The target was a PAAR repeat-containing protein from Burkholderiales.

Target sequence: MDVDGRGQPLSRRIITVGDETDHGGVVLTGSAHHKIGGKGMARLGDKVSCPLFYPDKRPHGINEIVTASGPRMGGIRTALDGDRAACGCKLIGTASVRVGW

Starting minibinder sequence: QPPRENRFEVTVRAKGRRYSLLIDAAEQTWKLLEGKKLLKAGKFSAYWRVDKIGFKISMAFDPKKNTVSAKLEVNGKAILQVAVPA

This is the structural model for those sequences.
């Protein structure tokens, strides 16, 4: 169980524009009004590019974030490290800000 | 767990040490730590709602001044601006 000594979930990094995915993709869009170090925070519905293909040869292409575990920002939930795009890839957070400490 | 969604941890490393800004938007408070050691704490100078108002968070080491600084901007105005020697 991945918790601290009080049974609390570990904190997770916020996803920002430019973060990569585990498919070798990249987060393309984020909020213009919520930023970490000048990079917009990604939220549900933000765009991701992915270089992979489905088994039927359709590209994953530009698709969108479909899970978002973070707090709402402008009414829309933010994505955290490990949230997913529609193509099934996991978002990889490198920002200096974590939620849920 | 809703209270945890209002808690943010910002980190930067300076001169081999970890500096953390812990923000609690529900209580409108902040703490600045070196490792686990509390250096400074306070309240925001103006009210901030995480979910309603745009904001920018930054934390940085300035090697020319040998300082670690943290800033929270809301509506173009800093409601948290703090610096400590590194």
């Amino acid at each position: 169980m991945d918790v601290d000594g009080r049974g609390q979930p570990l904190s997770r990094r916020i996803i920002t524009v430019g973060d990569e995915t585990d498919h070798g993709g990249v987060v393309l869009t984020g909020s213009a009004h919520h930023k970490i170090g000048g990079k917009g925070m990604a939220r549900l519905g933000d765009k991701v590019s992915c270089p992979l293909f489905y088994p039927d040869k359709r590209p994953h292409g530009i698709n969108e974030i479909v899970t978002a575990s973070g707090p709402r920002m402008g009414g829309i939930r933010t994505a955290l490290d490990g949230d997913r795009a529609a193509c099934g890839c996991k978002l990889i957070g490198t920002a200096s800000v974590r939620v849920g400490w | 767990q809703p209270p945890r969604e209002n808690r943010f941890e910002v980190t930067v490393r300076a001169k081999g040490r970890r500096y953390s800004l812990l923000i609690d938007a529900a209580e409108q408070t902040w703490k600045l730590l070196e490792g686990k050691k509390l250096l400074k704490a306070g309240k925001f100078s103006a009210y901030w709602r995480v979910d309603k108002i745009g904001f920018k968070i930054s934390m940085a080491f300035d090697p020319k001044k040998n300082t670690v600084s943290a800033k929270l901007e809301v509506n173009g105005k800093a409601i948290l601006q703090v610096a400590v020697p590194a």

All structures and binding outcomes described here were computed, not measured experimentally.

Round 1 tested the binder mutations E5D/E9Y. Glu5 lay against target Pro71 and formed a salt bridge with Arg77, while Glu9 paired with the backbone of target Arg98 and touched Trp101. The combination was predicted to diminish binding. Both replacements kept these contacts, and Tyr9 also leaned on Arg98, but binder Arg4 no longer rested on target Gly100. The cause remained unclear.

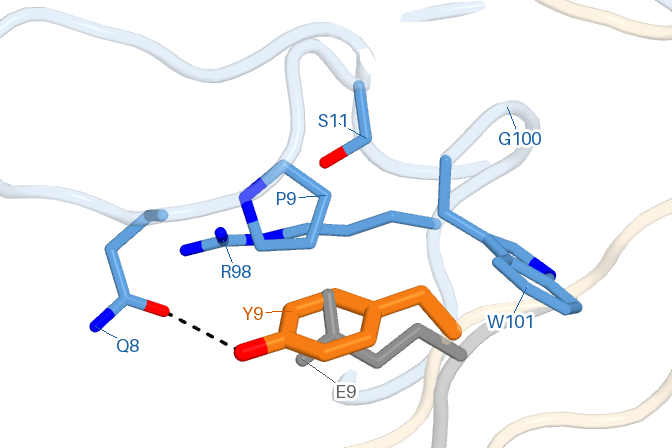
E9Y near target Arg98 and Trp101, with the old side chain gray, the new one orange and target residues blue. These views use one predicted model apiece and draw its polar contacts as dashes; the discussion ignores those that don't recur across predictions.

Round 2 applied T11Y/D51P to the starting design, where Thr11 and Asp51 made backbone hydrogen bonds with target Ser96 and Gly74, respectively. Predicted binding diminished sharply, and no reliable pose emerged. Proline lacks an amide hydrogen and may have disrupted the Gly74 pairing, although the bulky tyrosine could also have been responsible.

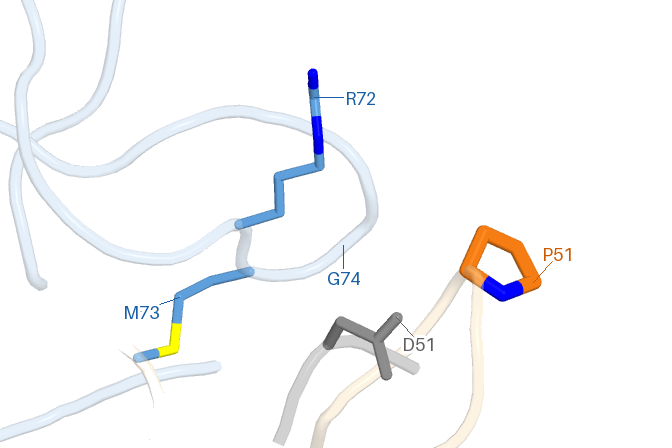
D51P overlaid on the earlier pose, beside target Arg72, Met73 and Gly74.

Round 3 introduced K56D in the binder's fifth strand, where Lys56 rested against target Lys35. This mutation was predicted to boost binding, and the variant became the incumbent. Asp56 kept that contact and hydrogen-bonded to the backbone of target Gly37 and Gly38. A short carboxylate probably suited both the loop's amides and the neighbouring positive charge.

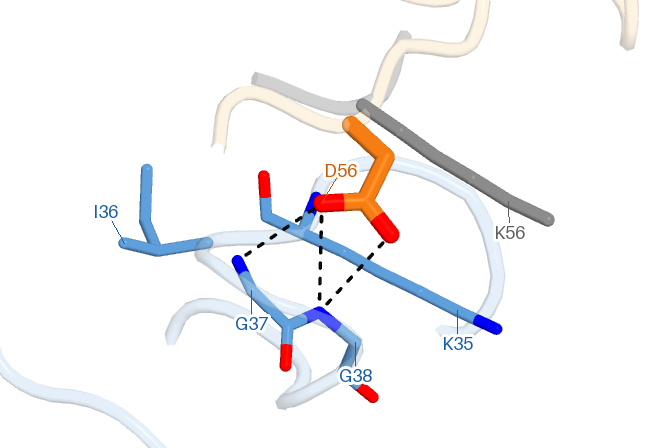
K56D with target Lys35, Gly37 and Gly38.

Round 4 combined R7F/I53L. Arg7 paired with the backbone of target Gly100 and touched Trp101, whereas Ile53 only grazed target His34. Predicted binding was essentially unchanged, so the incumbent stayed. Phe7 preserved the pairing but lay against Gly100 instead of Trp101, and Leu53 remained peripheral.

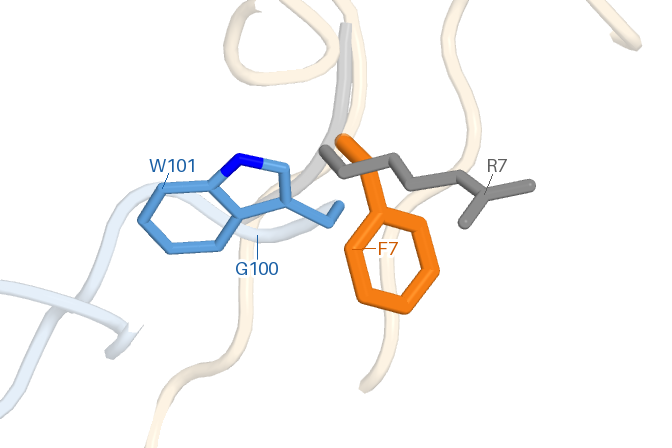
R7F beside target Gly100 and Trp101.

In round 5, R7Y/T11L replaced the same arginine along with Thr11, which hydrogen-bonded to target Ser96. The pair made little difference to predicted binding and was not kept. Tyr7 touched target Arg6 and Gly100, and Leu11 reached target Arg98. Both retained their backbone pairing, which may explain the tolerance.

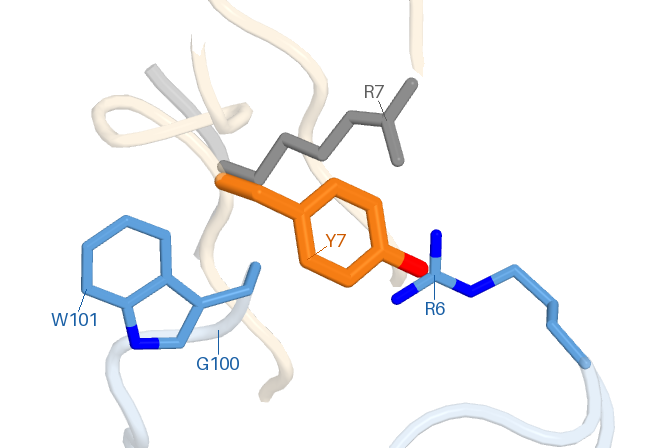
R7Y with target Arg6, Gly100 and Trp101.

Round 6 tested T11S/D56L, altering the threonine bonded to target Ser96 and the aspartate bonded to target Gry37 and Gly38. Binding was predicted to diminish greatly. Neither new residue made appreciable contact. Leucine's side chain cannot accept hydrogen bonds from the glycine loop, a plausible cost, though the loss at Ser96 may have contributed.

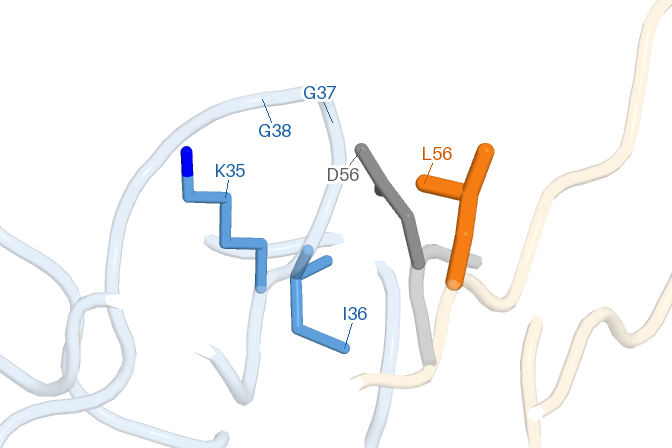
D56L facing target Lys35, Gly37 and Gly38.

Round 7 made D24E/D51N. Asp24 scarcely reached target Trp101, and Asp51 shared a backbone bond with target Gly74. Modelled binding held level, leaving the incumbent in place. Glu24 settled against Trp101 while Asn51 lost the Gly74 bond, so a gain may have offset a loss.

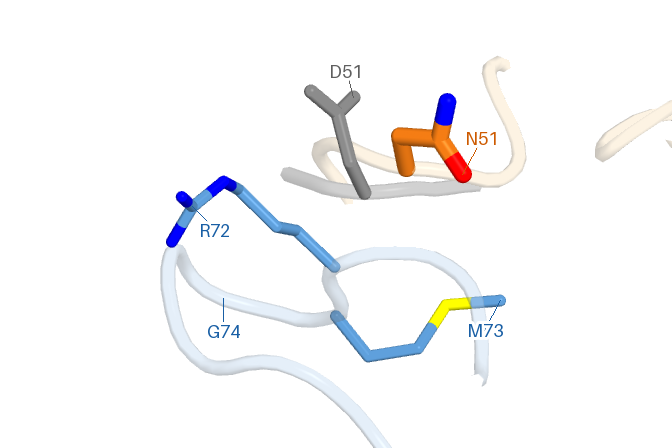
D51N near target Arg72, Met73 and Gly74.

Round 8 introduced F8R/I23M. Phe8, on the first strand, sat among target Ile14, Met73 and Val99, and both it and Ile23 hydrogen-bonded through their backbones to target Trp101. The mutations were predicted to diminish binding severely, and the binder could not be placed with confidence. Putting a charge into a hydrophobic patch was the likeliest cause, although F8R was not tested alone.

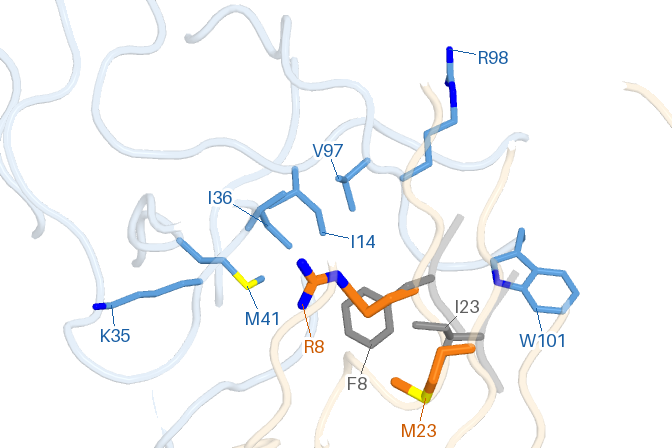
F8R/I23M overlaid on the earlier pose, with target Ile14, Met41, Val97 and Trp101.

In round 9, E9M/V10D changed two first-strand neighbours: Glu9, which contacted target Arg98 and Trp101, and Val10, which touched target Val97. Together they boosted predicted binding and were carried forward. Met9 kept the existing contacts, while Asp10 stayed against Val97 and hydrogen-bonded to target Ser96, which binder Thr11 released. Binder Gln1 also engaged target Pro71 and Arg72. The new polar contacts may have helped, but neither mutation could be credited separately.

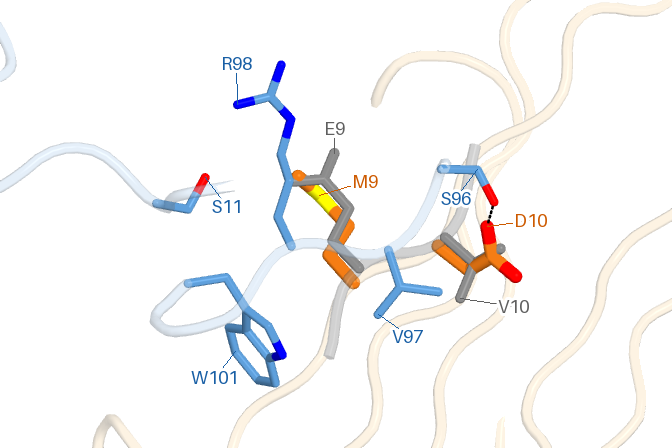
E9M/V10D along target Ser96, Val97, Arg98 and Trp101.

Round 10 tested E5D/D51A. Glu5 formed the salt bridge with target Arg77, while Asp51 now touched target Arg72 and bonded to the backbone of Gly74 and Gly75. Predicted binding was greatly diminished. Asp5 lost the bridge, and Ala51 made almost no contact. Since Asp5 had kept the bridge in round 1, its shorter reach seemed an incomplete explanation, and removing the Asp51 carboxylate probably mattered too.

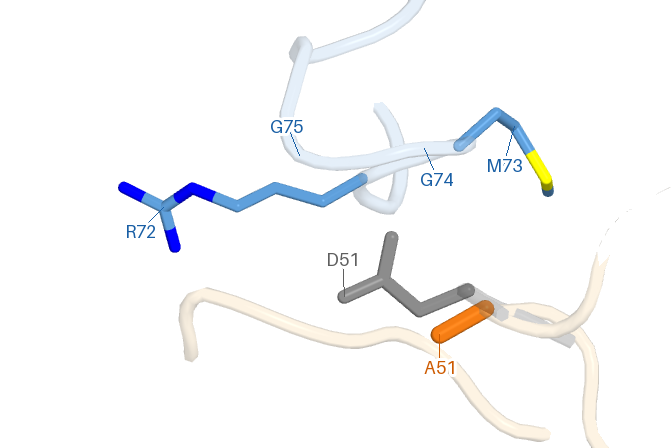
D51A beside target Arg72, Gly74 and Gly75.

Round 11 applied D24S/D56S. Asp24 lay at the fringe of target Trp101, whereas Asp56 engaged target Lys35, Gly37 and Gly38. The serines were predicted to diminish binding. Ser24 stayed marginal, and Ser56 lost the glycine-loop bonds, suggesting that a small hydroxyl could not substitute for the carboxylate.

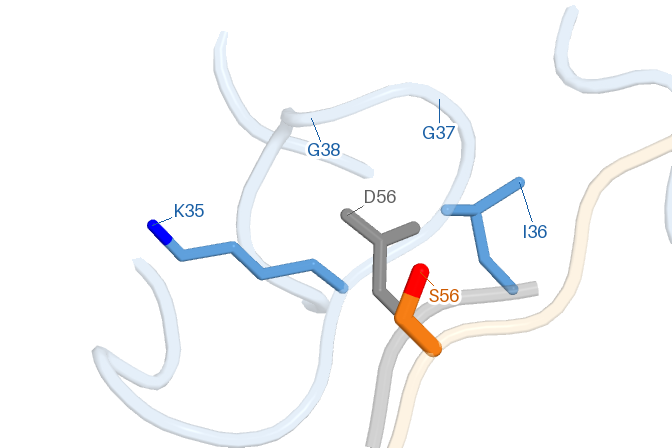
D56S with target Lys35, Gly37 and Gly38.

Round 12 combined D10L/G54N. Asp10 hydrogen-bonded to target Ser96, and Gly54 only brushed target His33 and His34. Computed binding diminished. Asn54 gained a hydrogen bond to His33, but Leu10 kept only its contact with target Val97, and binder Glu5 lost its salt bridge. These losses apparently outweighed the gains, which included restored pairing between binder Thr11 and target Ser96.

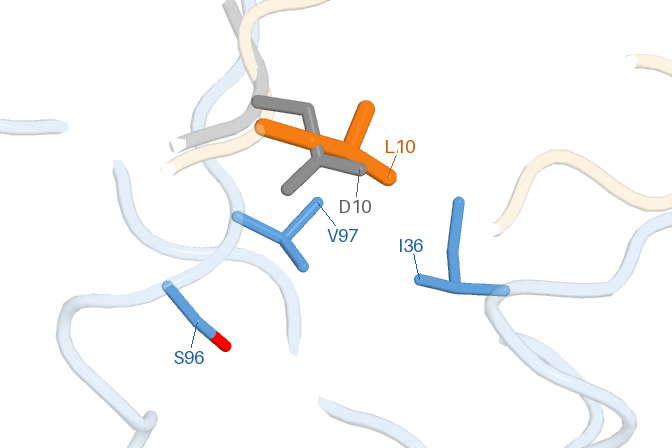
D10L near target Ile36, Ser96 and Val97.

In round 13, L22P/I23V altered the second strand, where Leu22 lay against target Trp101 and the Ile23 backbone hydrogen-bonded to it. This was predicted to diminish binding markedly. Neither replacement held a stable target contact, possibly because proline distorted the strand that supported the tryptophan.

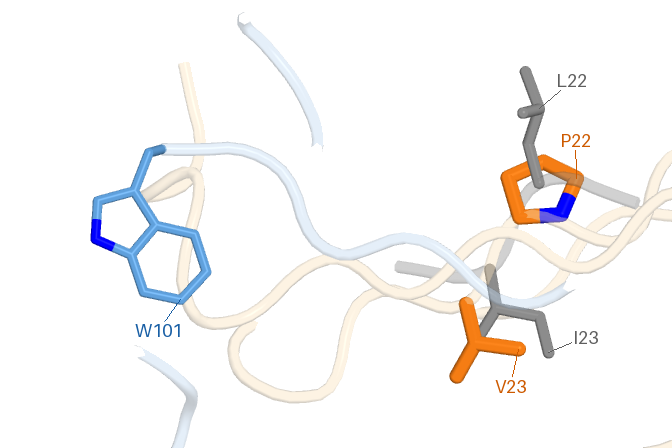
L22P/I23V beside target Trp101.

Round 14 introduced Q1M/F55Q. Gln1 contacted target Pro71 and Arg72, while Phe55 paired with the backbone of target His33 and Lys35 and nestled among His34, Met41 and Met73. Predicted binding diminished steeply. Binder Met1 had no persistent contact, and Gln55 kept the pairing but lost Met41. A polar amide was probably a poor replacement for an aromatic ring between methionines, though its effect was not isolated.

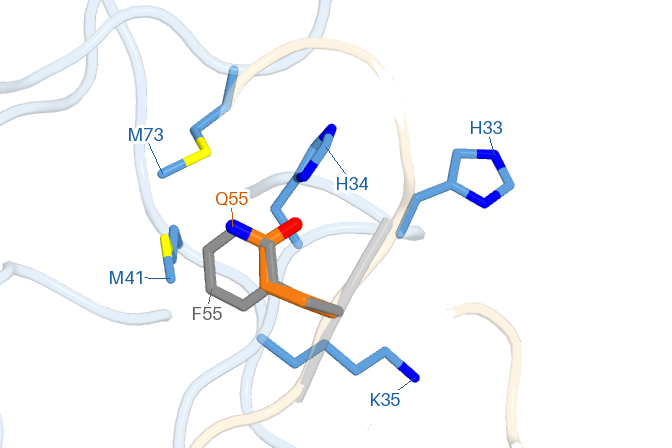
F55Q among target His34, Met41 and Met73.

Round 15 tested E5V alone, replacing the glutamate that touched target Pro71 and paired with Arg77. The mutation was predicted to diminish binding. Val5 made no lasting contact, binder Gln1 disengaged, and binder Arg4 lost its backbone bond to target Gly100. The salt bridge may therefore have helped to tether the binder's N-terminal loop.

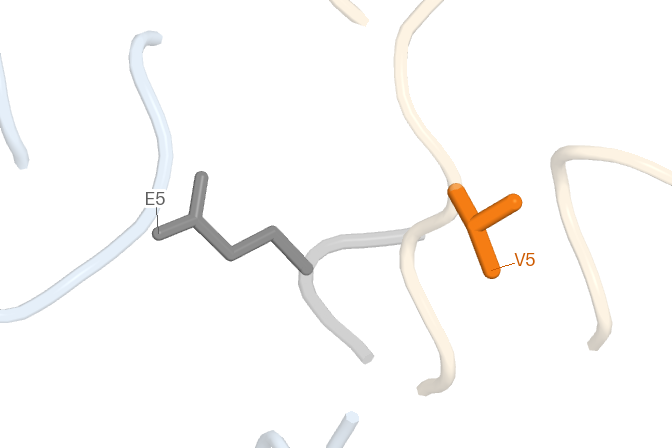
E5V with the old binder overlaid on the new pose and no target residue near enough to draw.

Round 16 made M9T/I53D. Met9 paired with target Arg98 and touched Trp101, while the loop residue Ile53 hardly reached target His34. The mutations were predicted to boost binding strongly, giving a new incumbent. Thr9 preserved the same contacts, and Asp53 gained a backbone-mediated hydrogen bond with His34, although binder Ile23 lost its bond to Trp101. Threonine's preference for strands and aspartate's suitability for loops could both have contributed.

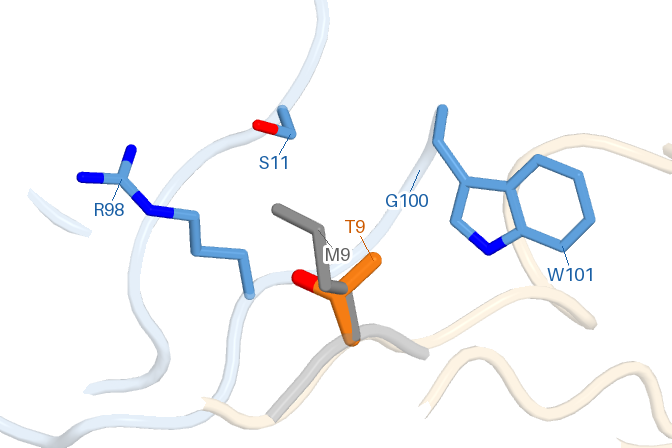
M9T with target Arg98, Gly100 and Trp101.

Round 17 tested R4M/F8Y. Arg4 paired with target Gly100, and Phe8 contacted target Ile14, Pro71, Met73, Val97 and Val99. Predicted binding was about the same, and the incumbent was retained. Met4 lost the backbone bond but touched target Pro9 and Gly100. Tyr8 kept all of phenylalanine's partners, suggesting that the patch accepted either ring.

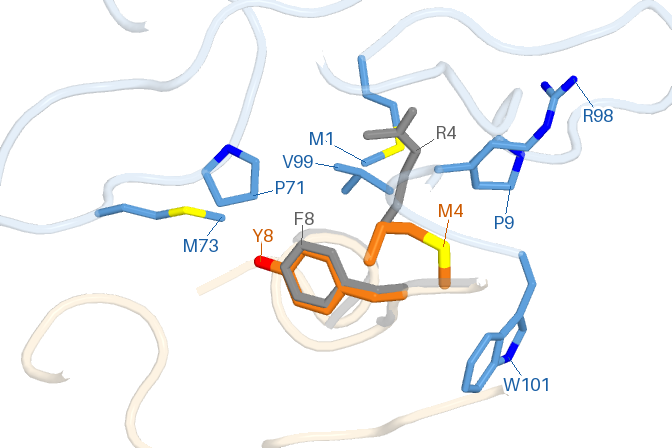
R4M/F8Y near target Pro9, Pro71, Met73 and Val99.

In round 18, Q1R replaced the glutamine that touched target Pro71 and bonded to the Arg72 backbone. No appreciable change in binding was predicted, and the mutation was not kept. Arg1 found no consistent partner, implying that these terminal contacts contributed little.

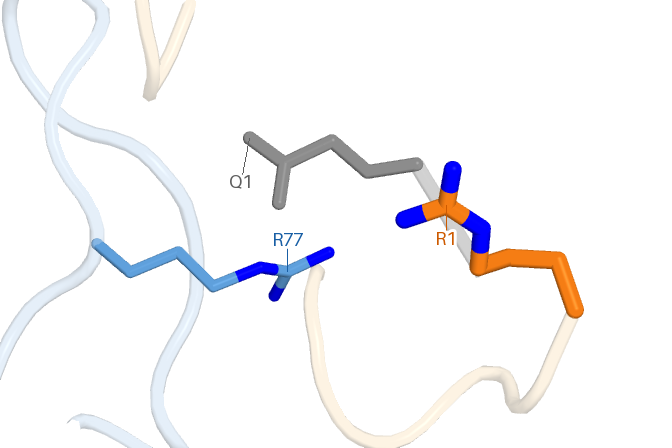
Q1R with target Arg77, the old binder overlaid on the new pose.

The best design overall came from round 16 and carried E9T/V10D/I53D/K56D relative to the start. Its interface was modelled with confidence, and it was predicted to bind far better than the starting design.

Final sequence: QPPRENRFTDTVRAKGRRYSLLIDAAEQTWKLLEGKKLLKAGKFSAYWRVDKDGFDISMAFDPKKNTVSAKLEVNGKAILQVAVPA

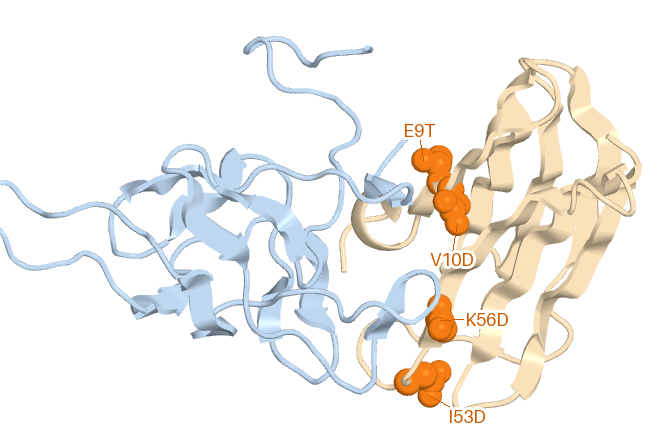
The final complex, with the target pale blue, the binder pale orange and side chains that differ from the start as orange spheres.

The predictions favored a binder that paired backbones with two target segments, its first strand along Arg98 to Gly100 and its fifth along His33 to Gly37. They favored aromatic residues against the target's hydrophobic surface around Met73: phenylalanine or tyrosine at binder position 8, and phenylalanine at 55. Around these, acidic binder residues were preferred, most clearly Asp56 at target Gly37 and Gly38 and Glu5 at target Arg77. Evidence from paired mutations also supported binder Asp10 at target Ser96, Asp51 at target Gly74 and Gly75, and Thr9 together with Asp53. Binder positions 1, 4 and 7 tolerated the substitutions tried. The predictions argued against removing the anchoring carboxylates and, with the same caution about pairs, against charged or amide side chains at the aromatic sites and proline at binder positions 22 or 51.